The target is a bacterial DUF4258 domain-containing protein.

Target sequence: MPHFFEEMANDNLAFSDIEMAIANGRIRRKFTRDPRGIRYEVVGRSTDGREIGIICRIKSTGKLLLITTYALEELR

Starting minibinder sequence: EEEEEEEEEEGEVVFDISDPAAEALLRRAEKKFSEDQVVAFMILLAIAAQRGASYEELLSIFERFKRRVLKQ

The two are predicted to dock like this:
Amino acid sequence: MPHFFEEMANDNLAFSDIEMAIANGRIRRKFTRDPRGIRYEVVGRSTDGREIGIICRIKSTGKLLLITTYALEELR
Amino acid sequence: EEEEEEEEEEGEVVFDISDPAAEALLRRAEKKFSEDQVVAFMILLAIAAQRGASYEELLSIFERFKRRVLKQ
Repeated sequence: MPHFFEEMANDNLAFSDIEMAIANGRIRRKFTRDPRGIRYEVVGRSTDGREIGIICRIKSTGKLLLITTYALEELR
Repeated sequence: EEEEEEEEEEGEVVFDISDPAAEALLRRAEKKFSEDQVVAFMILLAIAAQRGASYEELLSIFERFKRRVLKQ
């Protein structure tokens, strides 16, 4: 089981949560000096109010590698 | 300016666009959206495709994403 999906399950993130976070969010970080490919951090707020982060890389082959995802508690 | 090249443990989900229909959607996105928006779309495609999404589902994702980004 890929780590990315394990993290989704650990945080109870459904596809709709990710889609909403992307729709509300933007790329917060872009690491263009990485020789393995540009690494991106996408951040946005999901339906339940949690801040969702997504880390991925675009490899030199053009393929997307999903690295991990996370959610912060909605205590605010 | 600090270099934040620290890697978290790499789990691996590879977006595989060997399906011609999925590849065509990505090419359409590349023509209409910025590079950053294409990356965002690729994330959605990768998750959906890994979960066995049909072409119709991928197309629905594309249309919703397009509507959001073109409303600007």

All structures and binding outcomes described here were predicted by computation, and none has been measured.

Round 1 made the substitutions E6→K and E8→L in a binder loop, where neither glutamate had a lasting contact with the target. The pair was predicted to be neutral, so the starting design remained the parent, the design on which the next round was built. L8 reached target I67, apparently to little effect, while K6 found no partner.

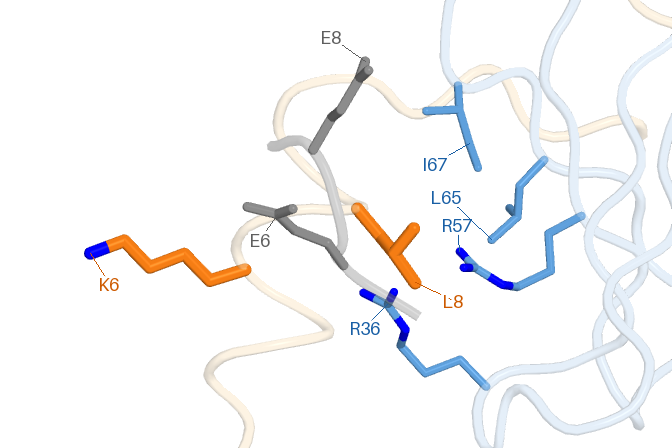
E8→L and E6→K near target R36, R57, L65 and I67, with the old binder overlaid on the new pose, old side chains gray, new ones orange and target residues blue. Here and below, any dashes link polar atoms that lie close in one sampled model; a bond that most other predictions lack is treated as absent in the text.

Round 2 combined E10→Y, at a free loop position, with E12→A, where the glutamate lay against target L65. Predicted affinity was about the same, and neither was kept. A12 still touched L65 and Y10 stayed free, suggesting that a small side chain sufficed at position 12.

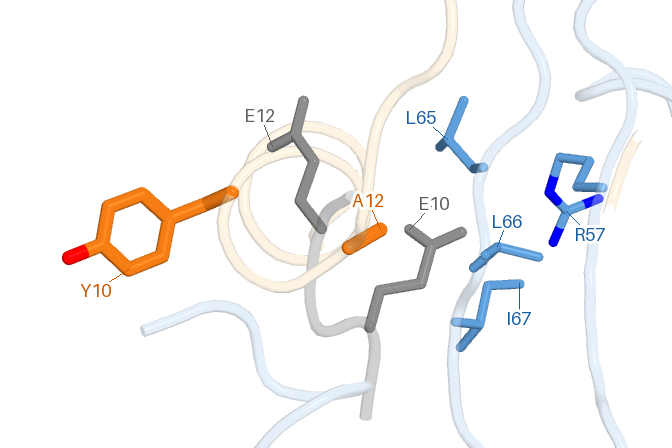
E12→A and E10→Y beside target R57, L65, L66 and I67.

Round 3 tried E4→N, D36→V, I47→F and R51→W. E4 had no partner, D36 touched target I27 and formed a salt bridge with K30, I47 sat among target F4, F5, F15, I18 and L66, and R51 leaned on F5. The variant ranked worse and was dropped. F47 added target M8, but V36 lost the salt bridge and W51 left the interface. Either loss, or crowding by the new phenyl ring, could have been responsible.

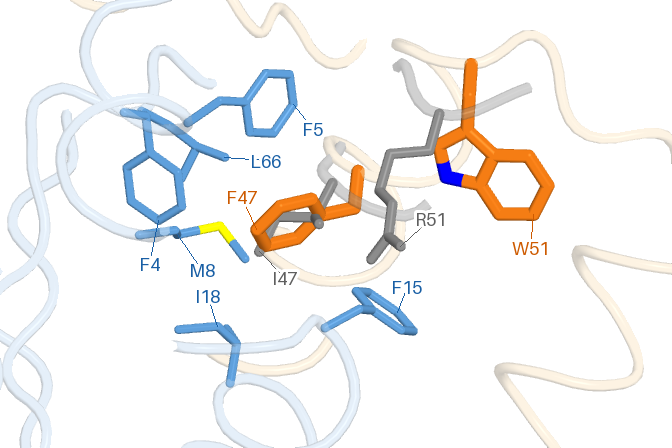
I47→F and R51→W with target F4, F5, M8, F15, I18 and L66.

Round 4 introduced F15→V in the binder's strand and A40→R in its second helix. Binder F15 shared a backbone hydrogen bond with target L64, and A40 only grazed target I22. The pair was predicted to strengthen binding and became part of the parent. V15 preserved the strand pairing, while R40 lay against target I22, G25 and V42 and hydrogen-bonded to the backbones of I22 and G25. Arginine's long stem and hydrogen-donating tip plausibly suited this site, although the two substitutions were not tested apart.

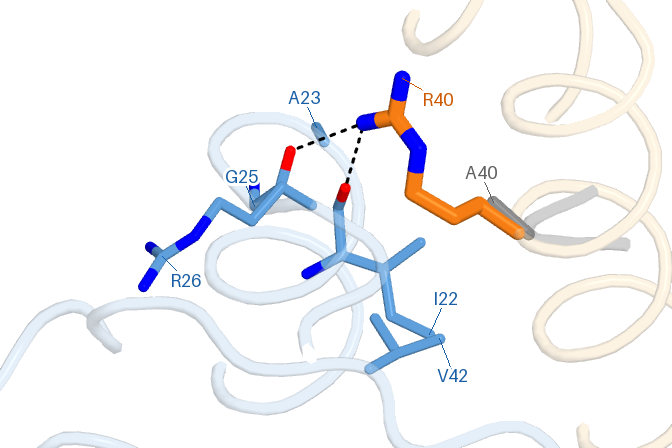
A40→R with target I22, A23, G25, R26 and V42.

Round 5 paired E6→Q, at a free position, with I47→F, where isoleucine contacted target F4, F5, F15 and I18. Predicted affinity was lower, and the parent stood. F47 reached target E19 and L66 but left F5, and binder I43, L44 and A46 each lost a contact. Since Q6 touched nothing, the likelier cause was a ring too bulky for this hydrophobic patch.

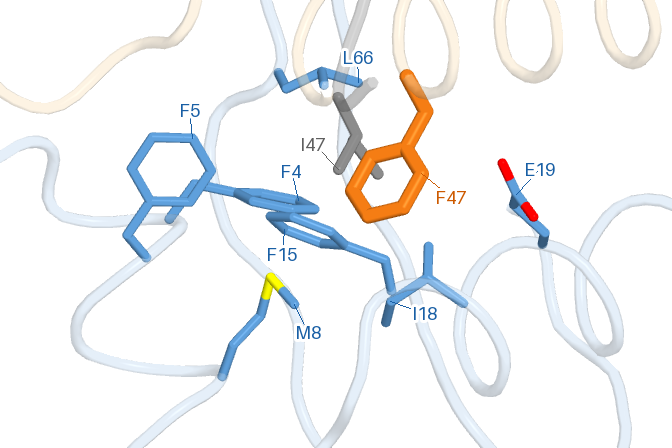
I47→F among target F4, F5, F15, I18, E19 and L66.

Round 6 tested E10→G, at a position without a partner, and Q50→S, where glutamine rested on target F5. The design ranked about level and was set aside. G10 brushed target H3, and S50 still met F5, so glutamine's length seemed unnecessary.

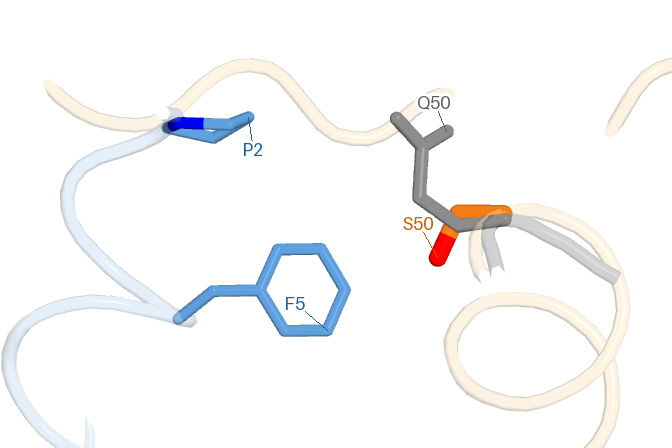
Q50→S near target P2 and F5.

Round 7 made E3→T, E9→D, V13→L and I61→P. The glutamates were free, V13 touched target P2, F5 and L66, and I61 met target F15. The set was predicted to be deleterious and was discarded. L13 kept its backbone bond to target L66 and added F4, D9 skimmed target K59 and L65, and P61 lost F15. Proline lacks the amide hydrogen that helices rely on, so it may also have distorted the third helix.

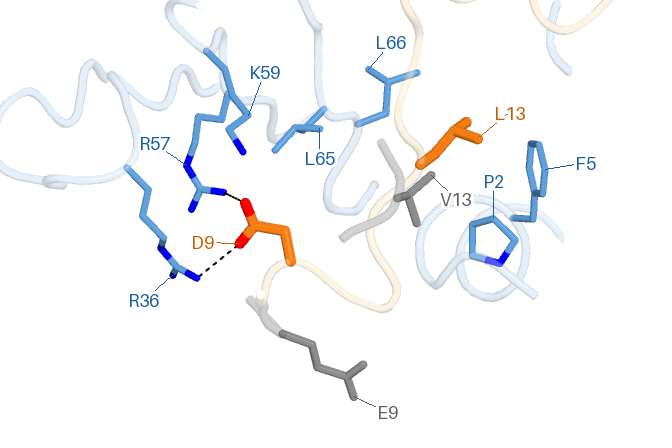
V13→L and E9→D with target P2, F5, K59, L65 and L66.

Round 8 brought E3→L, E8→I, R40→L and I43→M. E3 was free, E8 touched target I67, R40 bonded to the target backbone, and I43 nestled among target I22, V42, I54, C56 and L64. Predicted affinity hardly moved, leaving the parent in place. The binder shifted, with L40 against target R26, I27 and V42, M43 off I54, and I8 off I67. New hydrophobic packing may have offset the lost hydrogen bonds.

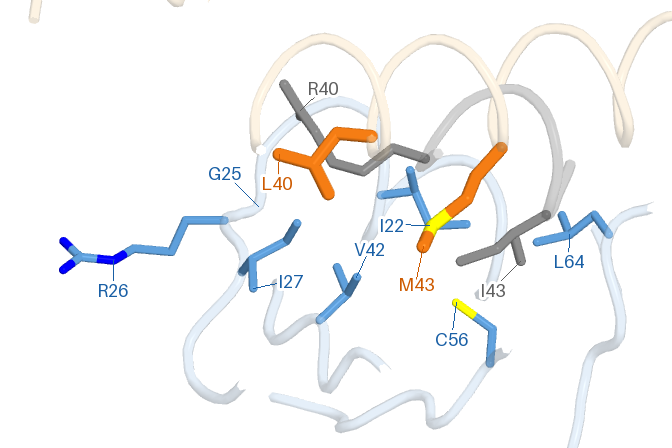
I43→M and R40→L with target I22, R26, I27, V42, C56 and L64.

Round 9 combined E8→Q, I17→L, M42→K and R51→M. E8 had touched target I67, I17 nothing, M42 target I58 and L64, and R51 target F5. The variant ranked better and became the parent. M51 spanned target F5, M8 and F15, while K42 kept I58 and hydrogen-bonded to the backbone of target G62. Q8 and L17 made no lasting contact. A flexible, nonpolar methionine probably suited the aromatic patch, though K42 may have contributed too.

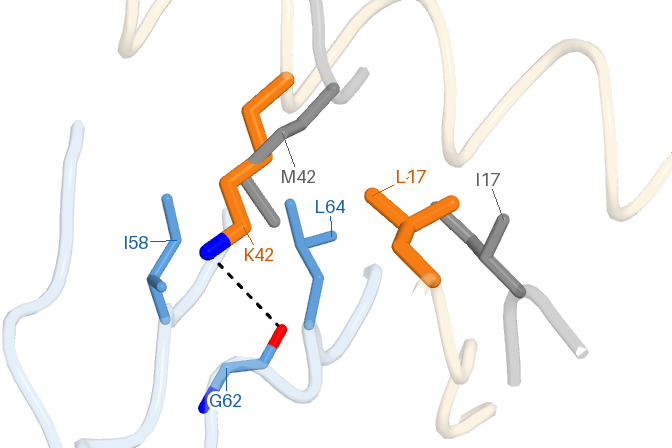
M42→K and I17→L near target I58, G62 and L64.

Round 10 swapped acids with E6→D, at a free position, and D36→E, where aspartate touched target I27. The predicted effect was neutral, and neither was retained. The longer E36 hydrogen-bonded to the I27 backbone, but binder K42 lost its bond to target G62, perhaps an even trade.

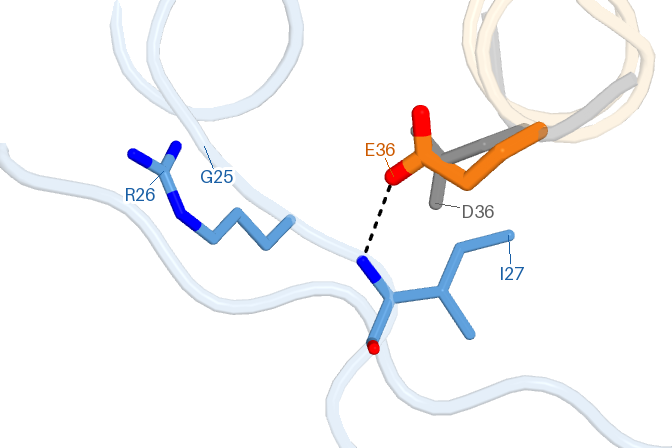
D36→E beside target G25, R26 and I27.

Round 11 tried V15→A, Q50→A, M51→E and F65→L. V15 paired with target L64 and touched L66, Q50 met target F5, M51 covered target F5, M8 and F15, and F65 rested on target A23. Together they were predicted to weaken binding and were dropped. A50 and L65 in the binder held their contacts, but A15 lost its backbone bond and E51 kept only F5. A loosened strand and a charge beside nonpolar residues were both plausible causes.

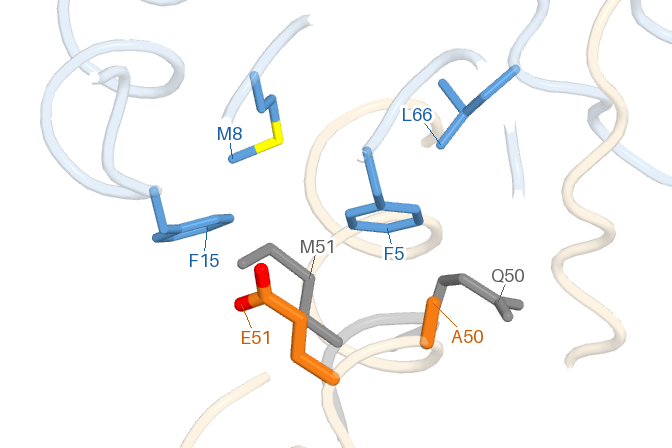
M51→E and Q50→A with target F5, M8, F15 and L66.

Round 12 made E6→D and A53→M at loop positions without target partners. The ranking was essentially unchanged, and so the parent stayed. D6 formed a salt bridge with target R36 and M53 reached target F15, while binder M51 lost target M8. Added contacts at the rim evidently did not guarantee a predicted gain.

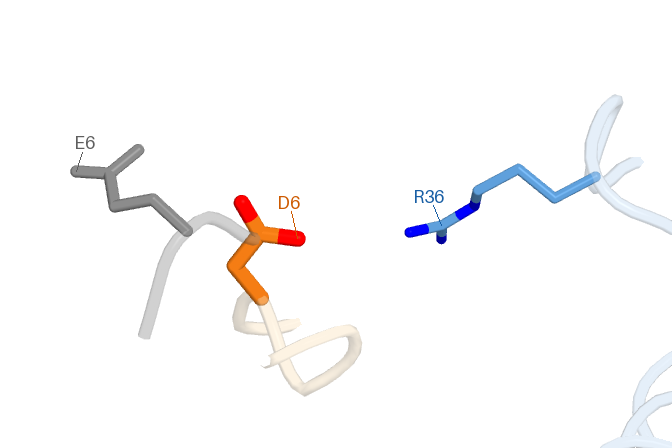
E6→D near target R36, with the old binder overlaid on the new pose.

Round 13 paired E12→A with E35→D. E12 lay on target L65, and E35 only skimmed target K30. Predicted affinity was higher, and both were carried forward. A12 touched target L65 and I67, D35 was free, and binder E9 gained I67 and a salt bridge to target R57. Trimming position 12 may have let the loop settle closer, but E12→A had been part of a neutral pair in round 2, so the accompanying substitutions or the newer parent probably mattered.

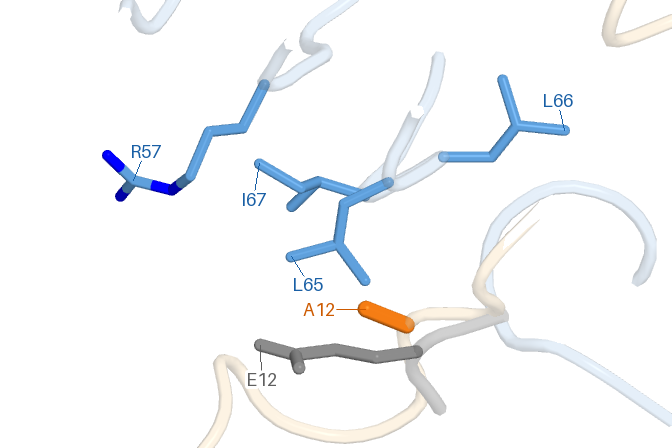
E12→A with target R57, L65, L66 and I67.

Round 14 tested D36→E, V39→I, Q50→A and I61→V. On the target, D36 touched I27, V39 touched I27 and Y40, Q50 met F5, and I61 met F15. The set was predicted to be neutral and was not adopted. Each replacement kept those partners, and E36 again bonded to the I27 backbone, suggesting that these sites tolerated modest changes in size.

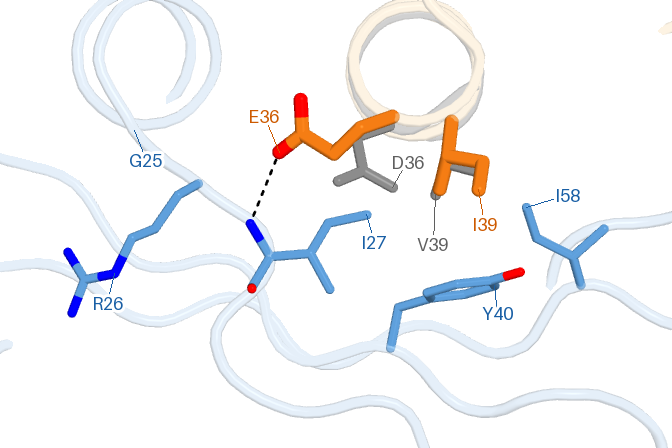
V39→I and D36→E near target G25, R26, I27, Y40 and I58.

Round 15 combined S18→N, at a free loop position, with I61→V, where isoleucine contacted target F15. It ranked alongside the parent, which was retained. N18 just reached target T61, and V61 held F15, so isoleucine's extra carbon appeared dispensable.

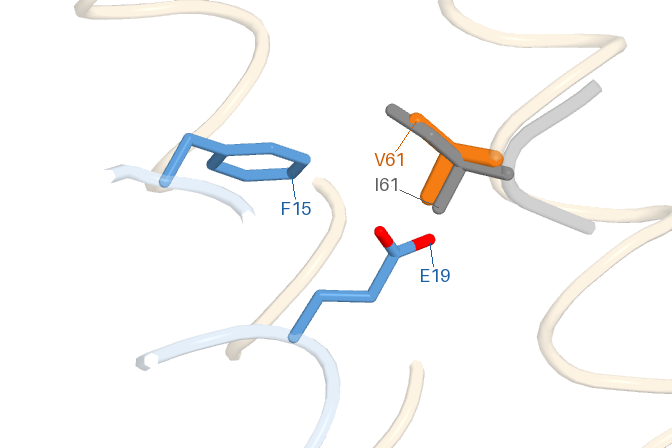
I61→V beside target F15 and E19.

Round 16 took V39→I, facing target I27 and Y40, together with I61→V, facing target F15. Predicted binding was much the same, and neither was kept. Both retained their partners, as might be expected of exchanges between similar branched side chains.

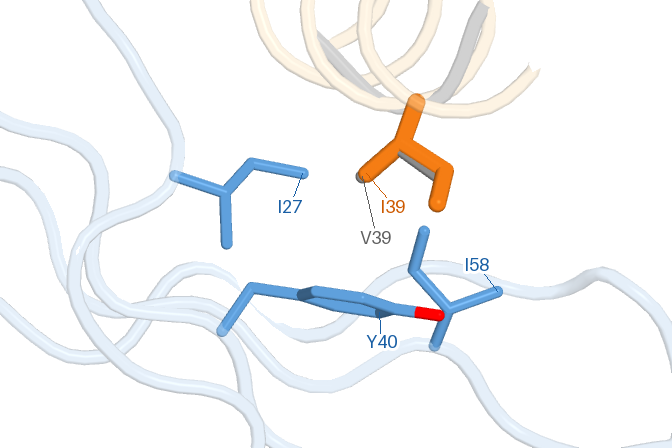
V39→I with target I27, Y40 and I58.

Round 17 joined S18→N and A53→M, where neither original residue engaged the target. The pair made no clear difference to predicted affinity and was left out. N18 was free, and M53 again gained target F15 as binder M51 lost target M8, hinting that the two binder methionines competed for one patch.

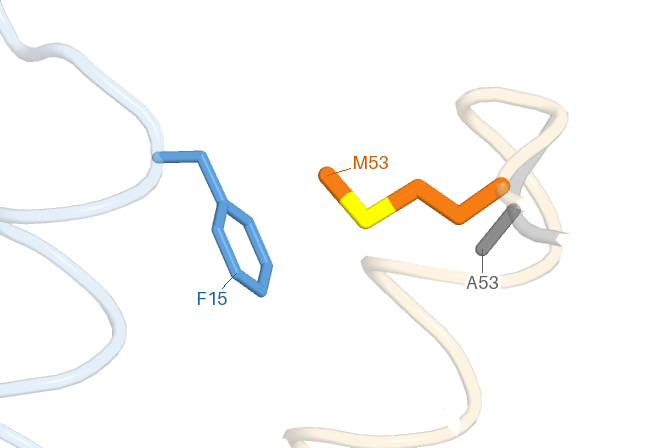
A53→M next to target F15.

Round 18 tried E6→D, at a free position, and Q50→A, where glutamine lay on target F5. The outcome was predicted to be neutral, and the parent stood. A50 still touched F5, while D6 formed no salt bridge this time, suggesting that its earlier one was marginal.

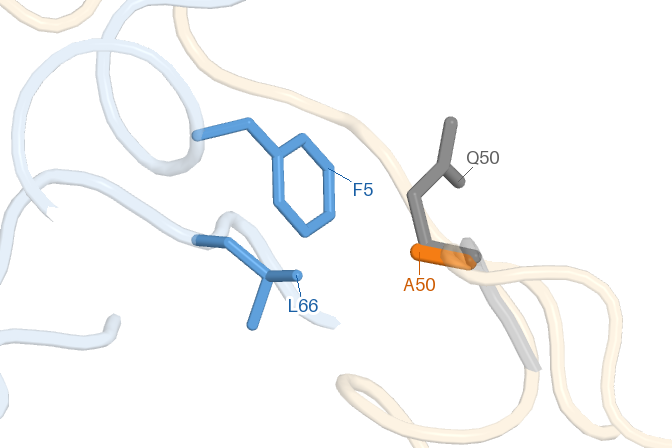
Q50→A near target F5 and L66.

Round 19 made R40→F, L44→M, F65→G and V69→E. R40 hydrogen-bonded to the backbones of target I22, A23 and G25, L44 touched target F15, E19 and I22, and F65 rested on A23, which V69 grazed. The variant ranked far worse and was rejected. F40 packed in the same area without the hydrogen bonds, M44 kept only I22, G65 scarcely reached A23, and E69 was free. Since losing arginine had been tolerated in round 8, the large drop probably reflected several losses together, perhaps including a helix destabilized by glycine.

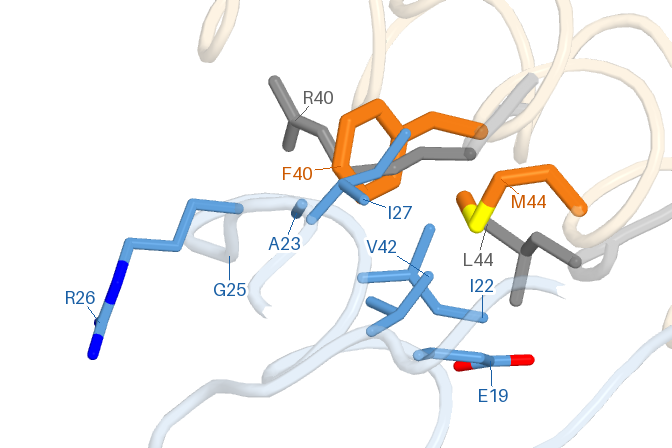
R40→F and L44→M with target E19, I22, A23, G25, R26, I27 and V42.

The best design came from round 13 and carried E8→Q, E12→A, F15→V, I17→L, E35→D, A40→R, M42→K and R51→M. It ranked far better than the start, and its interface was predicted with confidence.

Final sequence: EEEEEEEQEEGAVVVDLSDPAAEALLRRAEKKFSDDQVVRFKILLAIAAQMGASYEELLSIFERFKRRVLKQ

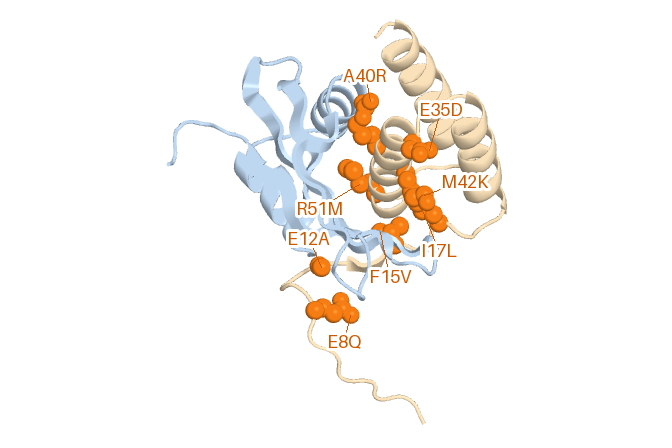
The final complex, with the target pale blue, the binder pale orange and side chains that differ from the start as orange spheres.

Against this target, the predictions favored a binder that paired a strand with the target's strand and laid a hydrophobic helix face beside it. Binder V13 and V15 supplied backbone bonds to target L66 and L64, while a small A12 accompanied the salt bridge from E9 to target R57. On the helix, I43, L44, I47 and M51 covered nonpolar surface that included target F4, F5, M8, F15, I22 and L64. Long basic side chains at binder positions 40 and 42 appeared in favored designs, with R40 bonding to the target backbone, although leucine was tolerated there in one combination. Positions 39 and 61 accepted valine or isoleucine, and position 50 accepted small residues.

The clearest thing to avoid was phenylalanine at binder position 47. The predictions also disfavored combinations containing tryptophan or glutamate at 51, alanine at 15, or proline or glycine in the third helix, though none of these was tested alone.